# Side-chain changes in a minibinder against bacterioferritin

Target, bacterioferritin: MADPRIVGYLNRAVAHELSAVQQYLAQARLTAMWGMSDVSECLRRDAQEELDHADRFMTRMFHYGVAPNGSQLAPVRLGRSMAELLERNRELEMDAVRLYDEAAVYCRRVGAAADAELFESILEDELEHVREIDAQDAAVR

Starting binder, 78 residues: MSRDEKDSFRLFAMVKVLTREVYRKAARNPNADSDDDISDFAWSLYDDYMEKNGKNLSPSTKDKLKRFVDSLIEKIKR

Here is the predicted structure of the unmutated complex.
């Protein structure tokens, strides 16, 4: 029998990752329209990475025999400048960091090692993204 | 859009790549004997980028990227 709190965390994770996919794809299209093809390609790769995260969370939900319910995505946050884009994306990544850390701590406490390792692995990727955003912000100042 | 604004967006991708690859390199080689290897690696990434894109960048943007590489190497050593 699946722990409903773990399933709840997995479902929230899927919704968050798909929200990130949508935001990064929208930003990639916007920056392409601005003629910033390098930025656009970078954001497309970010979107693909978040889609791969969503797939990993969905795979785990199906392991528990539960279908994901990601019908309510967060609104896309766009920017008019690099600074605004970085701020929007940092907010998004930090939401993931907080969620996945909370989920990982819970999973470890209840002995759900496979789920804890999943959240911890993806948390590490999100922390890497935050570090990169902070570096980008510092470089443009 | 001004040239400086365009250059800021051009830095987006390179700074992300530099940060990711240099931190990953450092994680694989945590001892002090690898400090020169990390510095050489970071500057090799810079050189590759400048070979492909340097003609499109303003002098101030090139300076920002050089300072960033130095700062990144210093942060890794700590």
């Amino acid at each position: 029998m699946a722990d409903p709190r773990i399933v709840g965390y997995l479902n929230r994770a899927v919704a968050h990752e798909l929200s990130a996919v949508q935001q990064y794809l929208a930003q990639a299209r916007l920056t392409a329209m601005w003629g910033m093809s390098d930025v656009s390609e970078c954001l497309r790769r970010d979107a693909q990475e978040e889609l791969d995260h969503a797939d990993r969370f969905m795979t785990r939900m199906f392991h528990y025999g539960v279908a994901p319910n990601g019908s309510q995505l967060a609104p896309v946050r766009l920017g008019r400048s690099m600074a605004e884009l970085l701020e929007r994306n940092r907010e998004l990544e930090m939401d993931a960091v907080r969620l996945y850390d909370e989920a990982a701590v819970y999973c470890r406490r209840v002995g759900a090692a496979a789920d804890a390792e999943l959240f911890e692995s993806i948390l590490e990727d999100e922390l890497e993204h935050v570090r990169e955003i902070d570096a980008q912000d510092a470089a443009v100042r | 859009m001004s040239r400086d604004e365009k250059d800021s967006f051009r830095l987006f991708a390179m700074v992300k790549v530099l940060t990711r690859e240099v931190y990953r390199k450092a994680a694989r080689n945590p001892n002090a004997d690898s400090d020169d290897d990390i510095s050489d690696f970071a500057w090799s990434l810079y050189d590759d980028y400048m070979e492909k894109n340097g003609k499109n960048l303003s002098p101030s943007t090139k300076d920002k990227l050089k300072r960033f590489v130095d700062s990144l190497i210093e942060k890794i050593k700590r």

The binder's first helix lay across a mostly helical site. At one end, binder Phe9 and Phe12 met a hydrophobic patch that included target Met36, Val39, Met82 and Leu86. At the other, binder Lys16, Arg20 and Arg24 faced an acidic cluster of target Asp46, Glu49, Glu128 and Glu132.

All complexes were modelled, and every outcome was a prediction rather than a measurement. Each trial altered the best design so far, the incumbent, which was retained unless outperformed. Residues below belong to the binder unless assigned to the target.

## Trial 1: histidine in place of Lys16

This change was predicted to diminish binding. Lys16 had formed salt bridges with target Asp46 and Glu132 and rested against target Cys42. The variant could not be placed reliably, but histidine, shorter and mostly uncharged, probably could not sustain those bridges.

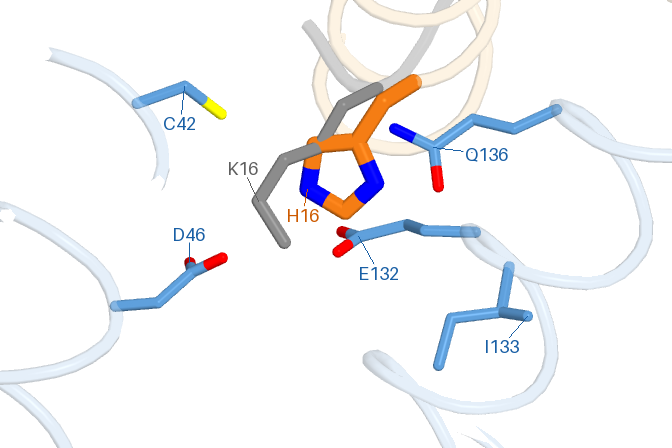
Histidine (orange) in place of Lys16 (gray), overlaid on the earlier pose, with target Cys42, Asp46 and Glu132 (blue). The close-ups each come from a single predicted structure, whose polar contacts are dashed; the text follows the consensus of the predictions, so the two can differ.

## Trial 2: leucine in place of Phe12, tyrosine in place of Lys16, methionine in place of Arg20

Predicted affinity fell sharply, and no dependable binding geometry emerged. The changes removed an aromatic ring from the hydrophobic patch and positive charges from beside the acidic cluster. Their separate effects were unresolved.

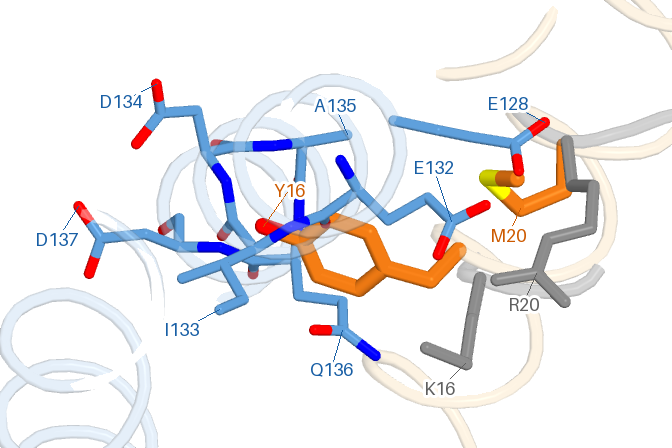
Tyrosine in place of Lys16 and methionine in place of Arg20, overlaid on the earlier pose, with target Glu128, Glu132 and Gln136.

## Trial 3: isoleucine in place of Val15

The variant was predicted to bind far more weakly. Val15 had fitted against target Ala135, Gln136 and Ala139. That spot may have lacked room for an extra carbon, although the modelled complex was too uncertain to show this.

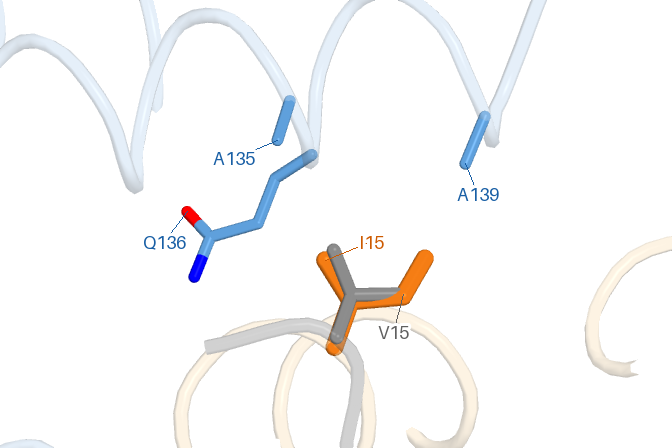
Isoleucine in place of Val15, with target Ala135, Gln136 and Ala139.

## Trial 4: tryptophan in place of Ser8

Tryptophan was predicted to boost binding and was carried forward. Serine had touched only target Val140. The indole also lay against target Ala139 and hydrogen-bonded to its backbone, plausibly helping by covering more of this nonpolar edge.

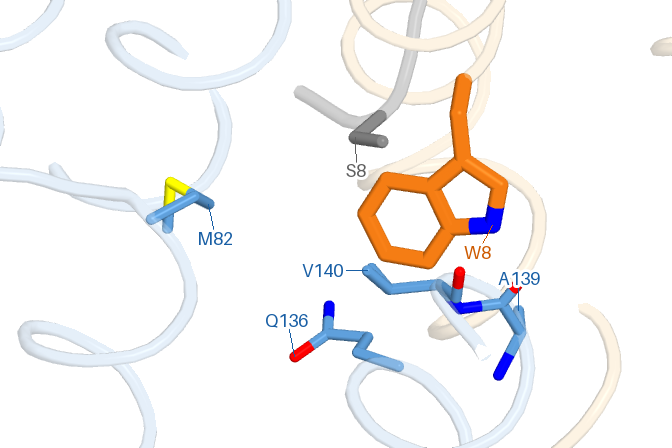
Tryptophan in place of Ser8, with target Ala139 and Val140.

## Trial 5: isoleucine in place of Trp8

The variant underperformed the new incumbent in silico. Isoleucine still touched target Val140 but, being smaller and lacking a side-chain donor, lost the packing and hydrogen bond at target Ala139. This probably undid the preceding gain.

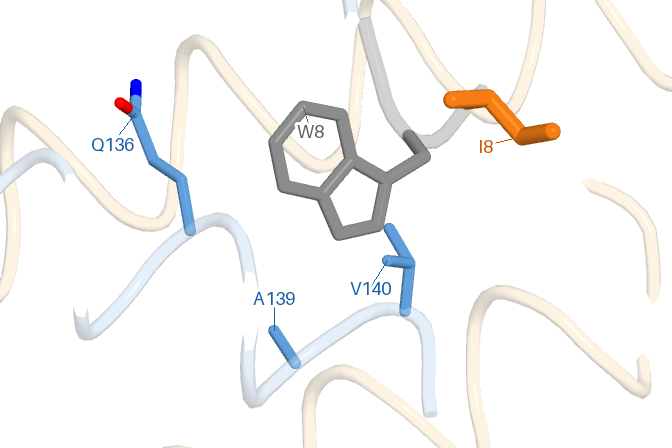
Isoleucine in place of Trp8, with target Gln136, Ala139 and Val140.

## Trial 6: histidine in place of Arg10

This change was predicted to be strongly deleterious. Arg10 had only grazed target Asp38, and histidine made no lasting contact. Elsewhere, Trp8 lost its hold on target Ala139, but the contacts at position 10 did not explain so large an effect.

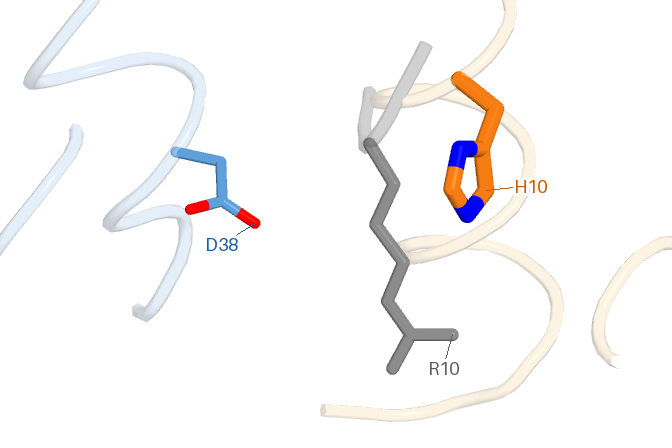
Histidine in place of Arg10, with target Asp38.

## Trial 7: tyrosine in place of Phe9, leucine in place of Val15, alanine in place of Arg24

Predicted affinity fell steeply, and the binder's placement became uncertain. Tyrosine added a hydroxyl where Phe9 had met target Met36, Val39 and Met82, and leucine added bulk near target Ala135. Alanine could not reproduce Arg24's salt bridge to target Glu128. Any of these could have contributed.

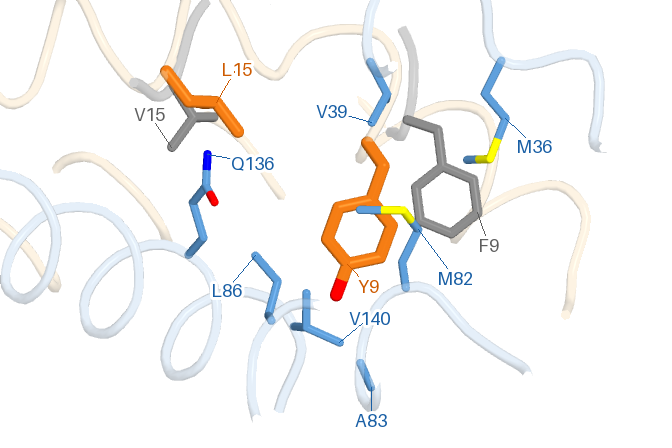
Tyrosine in place of Phe9 and leucine in place of Val15, with target Met36, Val39, Met82 and Gln136.

## Trial 8: arginine in place of Lys16

The arginine variant was predicted to bind more weakly. It preserved the salt bridges to target Asp46 and Glu132 but lost contact with target Cys42. Charge alone therefore seemed insufficient, and lysine's slimmer tip may have fitted better.

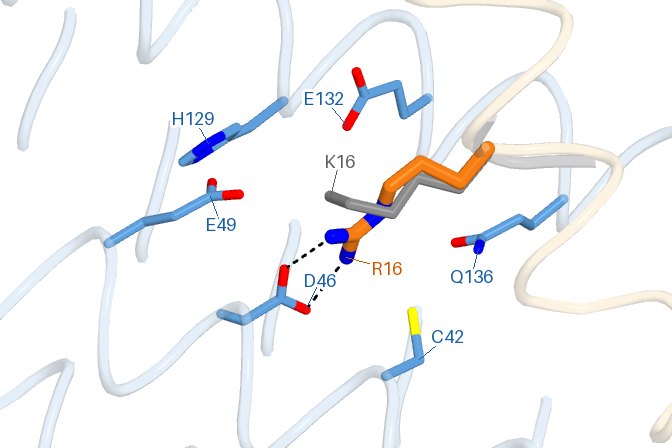
Arginine in place of Lys16, with target Cys42, Asp46 and Glu132.

## Trial 9: asparagine in place of Thr19

Asparagine was predicted to diminish binding greatly. It stayed against target Glu132 and Ala135 but no longer met target Arg131, and Trp8 disengaged from target Ala139. Threonine's methyl group may have suited this surface better than a polar amide.

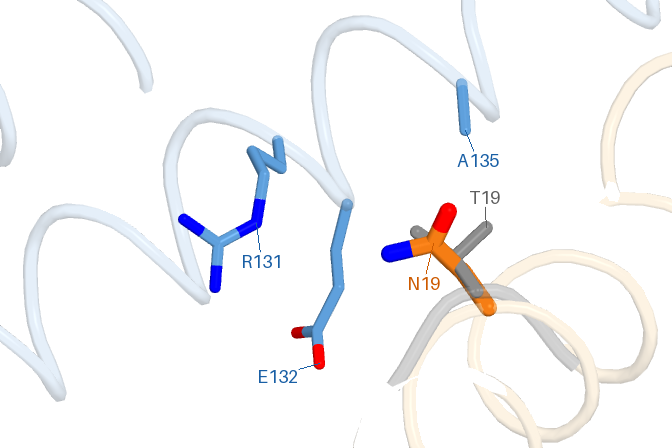
Asparagine in place of Thr19, with target Arg131, Glu132 and Ala135.

## Trial 10: leucine in place of Phe9, arginine in place of Tyr23, lysine in place of Arg24

The combination underperformed by a wide margin in silico and gave no reliable arrangement. Tyr23 had leaned on target Arg131, where another arginine risked repulsion. A smaller side chain at the hydrophobic patch, or a shorter reach toward target Glu128, could also have mattered.

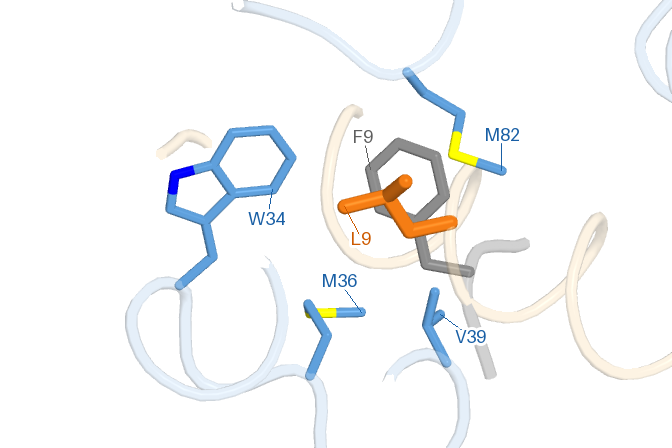
Leucine in place of Phe9, with target Trp34, Met36, Val39 and Met82.

## Trial 11: asparagine in place of Phe9

Predicted affinity rose, and Asn9 joined Trp8 in the incumbent. Phenylalanine had made nonpolar contacts with target Met36, Val39 and Met82. Asparagine stayed against target Met36 while hydrogen-bonding to the backbone of target Asp38 and Val39 and to that aspartate's side chain. These directional bonds apparently outweighed the lost ring, even though Trp8 parted from target Ala139.

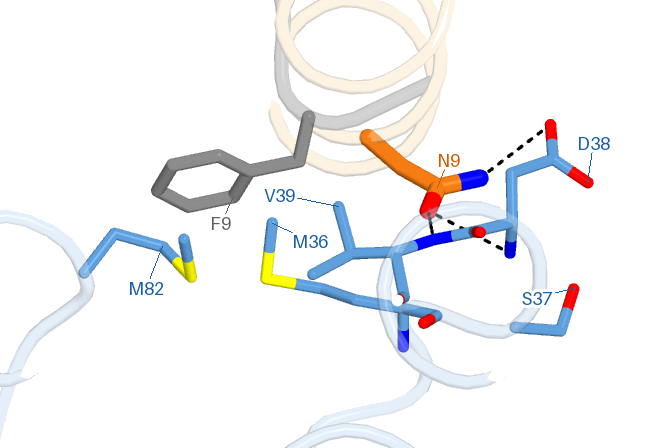
Asparagine in place of Phe9, with target Met36, Asp38 and Val39.

## Trial 12: valine in place of Leu11, glutamate in place of Phe12, histidine in place of Thr19

These changes were predicted to be highly deleterious, and the complex was poorly defined. Leu11 had been peripheral, whereas Phe12 had nestled among target Met36, Met82, Leu86 and Val140. Burying a carboxylate there was a likely penalty, though inseparable from the other changes, including a bulkier ring near target Arg131.

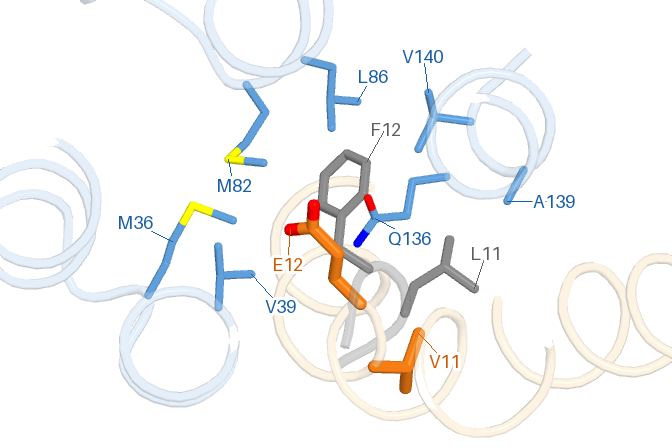
Glutamate in place of Phe12 and valine in place of Leu11, overlaid on the earlier pose, with target Met82, Leu86 and Val140.

## Trial 13: phenylalanine in place of Tyr23

The variant was predicted to bind much more weakly. The ring kept its contact with target Arg131 and also met target Glu128 and Glu132, but the binder shifted. Asn9 lost its hydrogen bonds to the target backbone, and Arg24 approached the like charge of target Arg45. Why removing a hydroxyl prompted this movement was unclear.

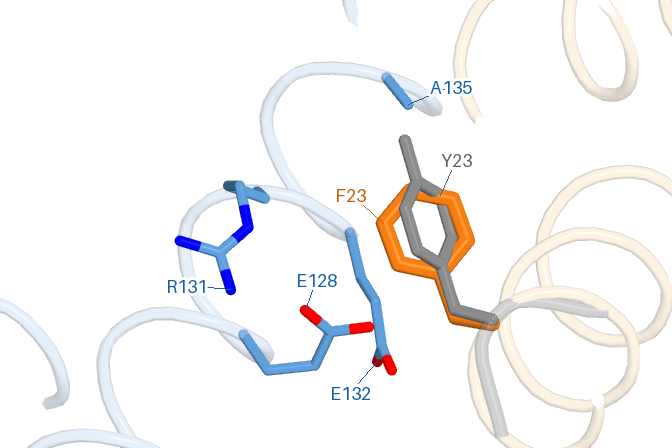
Phenylalanine in place of Tyr23, with target Glu128, Arg131 and Glu132 and the earlier binder overlaid on the new pose.

## Trial 14: tyrosine in place of Arg20

Predicted affinity fell markedly. Arg20 had formed salt bridges with target Glu49, Glu128 and Glu132 and a hydrogen bond with target His129. The variant had no trustworthy placement, and a neutral ring presumably could not replace that charged network.

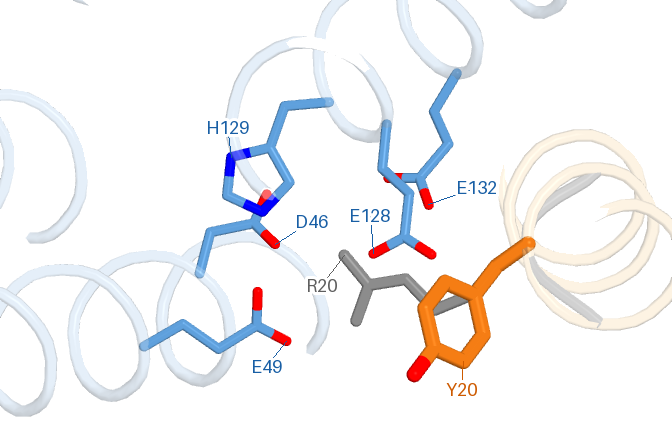
Tyrosine in place of Arg20, overlaid on the earlier pose, with target Glu49, Glu128, His129 and Glu132.

## Trial 15: asparagine in place of Met1, histidine in place of Arg10, histidine in place of Arg20

Together these were predicted to diminish binding severely. Positions 1 and 10 had little target contact before or after. His20 hydrogen-bonded to target Asp46 and the backbone of target Cys42, but arginine's salt bridges were gone, and the binder slid, carrying Asn9 toward target Met82. Lost charge was a plausible cause, although histidine at position 10 had also fared poorly alone.

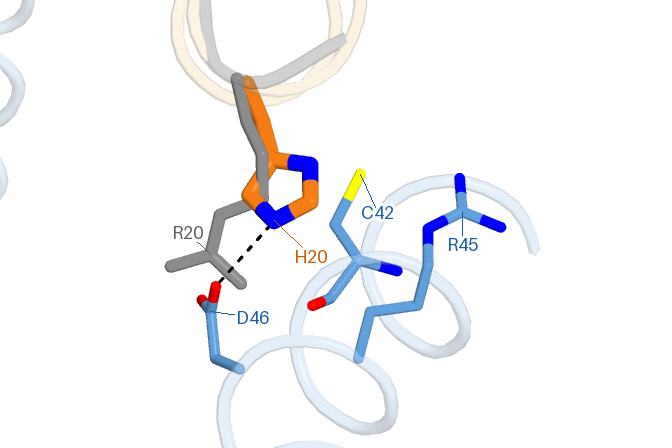
Histidine in place of Arg20, with target Cys42, Arg45 and Asp46 and the earlier binder overlaid on the new pose.

## Trial 16: leucine in place of Lys16

Leucine greatly underperformed lysine in silico. Unable to pair with target Asp46 and Glu132, it settled against target Met82 and Gln136 in a displaced complex that broke Asn9's bonds to the target backbone. Lysine's charge had probably helped hold the helix in register.

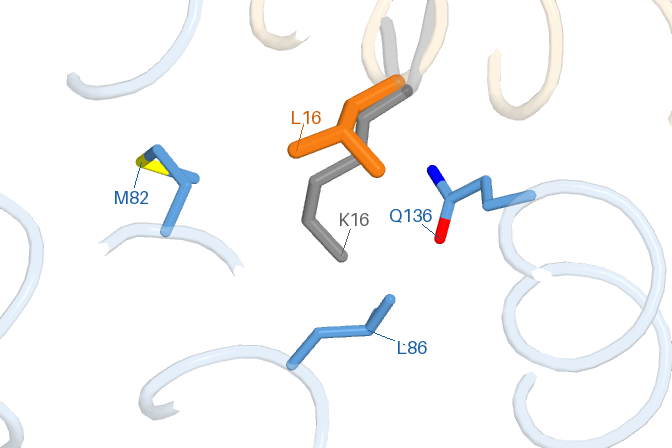
Leucine in place of Lys16, with target Met82, Leu86 and Gln136 and the earlier binder overlaid on the new pose.

## Trial 17: isoleucine in place of Trp8, alanine in place of Arg10, tyrosine in place of Phe12

The combination was predicted to be beneficial and became the incumbent. Ile8 touched target Met36, whereas tryptophan had touched target Val140, and Ala10 made no persistent contact. Tyr12 preserved phenylalanine's contacts with target Met82, Leu86, Gln136 and Val140. Meanwhile, Arg24 gained a salt bridge to target Glu49, and Arg20 lost its bridge to target Glu128. No single change could be credited, and Ile8 alone had underperformed in an earlier background.

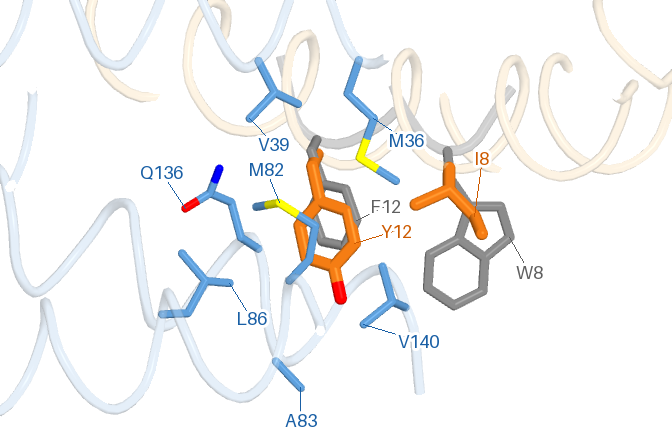
Tyrosine in place of Phe12 and isoleucine in place of Trp8, with target Met36, Met82, Leu86 and Val140.

## Trial 18: glutamine in place of Arg3, glutamate in place of Asp7, isoleucine in place of Phe68

This variant was predicted to bind far more weakly. Positions 3 and 7 had no stable target contact in either design. On the third helix, Phe68 had rested on target Ala135, while isoleucine met target Ala139 as the binder moved and Asn9 lost its bond to the backbone of target Asp38. The ring may have braced the binder, but its role was not isolated.

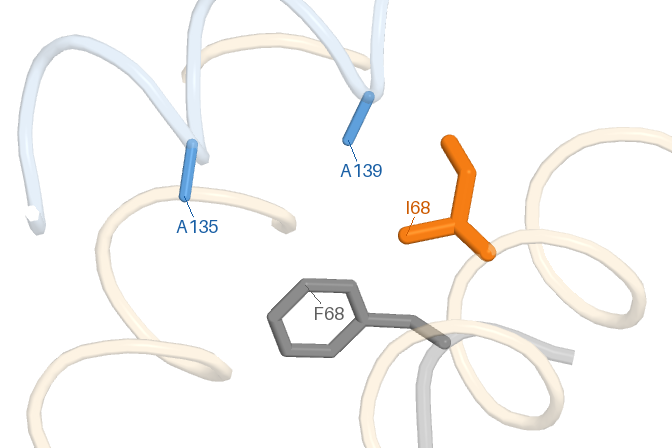
Isoleucine in place of Phe68, with target Ala135 and Ala139.

## The final design and the target's preferences

The best design came from trial 17 and was predicted to bind far more tightly than the start, through a confidently modelled interface. It carried isoleucine in place of Ser8, asparagine in place of Phe9, alanine in place of Arg10 and tyrosine in place of Phe12.

Final binder: MSRDEKDINALYAMVKVLTREVYRKAARNPNADSDDDISDFAWSLYDDYMEKNGKNLSPSTKDKLKRFVDSLIEKIKR

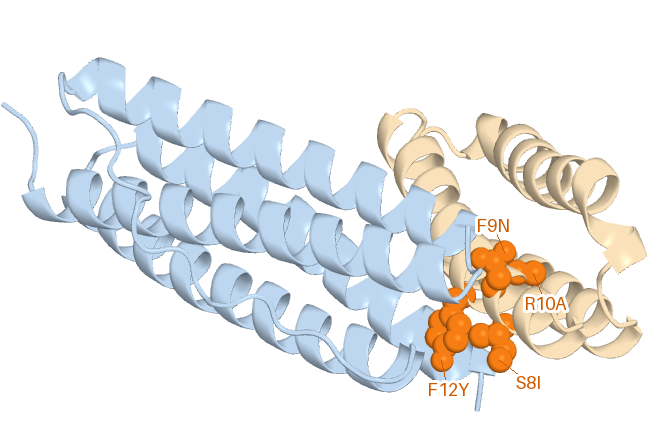
The final complex, with the target pale blue, the binder pale orange and side chains that differ from the start as orange spheres.

The predictions favored an aromatic residue at position 12 for the target's hydrophobic patch, Asn9 for the backbone of target Asp38 and Val39, and Lys16 and Arg20, supported by Arg24, for the acidic cluster. They preferred compact Val15 and Thr19 along the target helix bearing Ala135, and Tyr23 against target Arg131. Position 8 accommodated larger nonpolar side chains, with a benefit that appeared to depend on context.

The predictions disfavored neutral replacements at positions 16 and 20, extra bulk at 15, asparagine at 19, histidine at 10 and, less certainly, an acid at 12 or loss of the Phe68 ring. They also argued against seemingly conservative changes such as arginine in place of Lys16 and phenylalanine in place of Tyr23.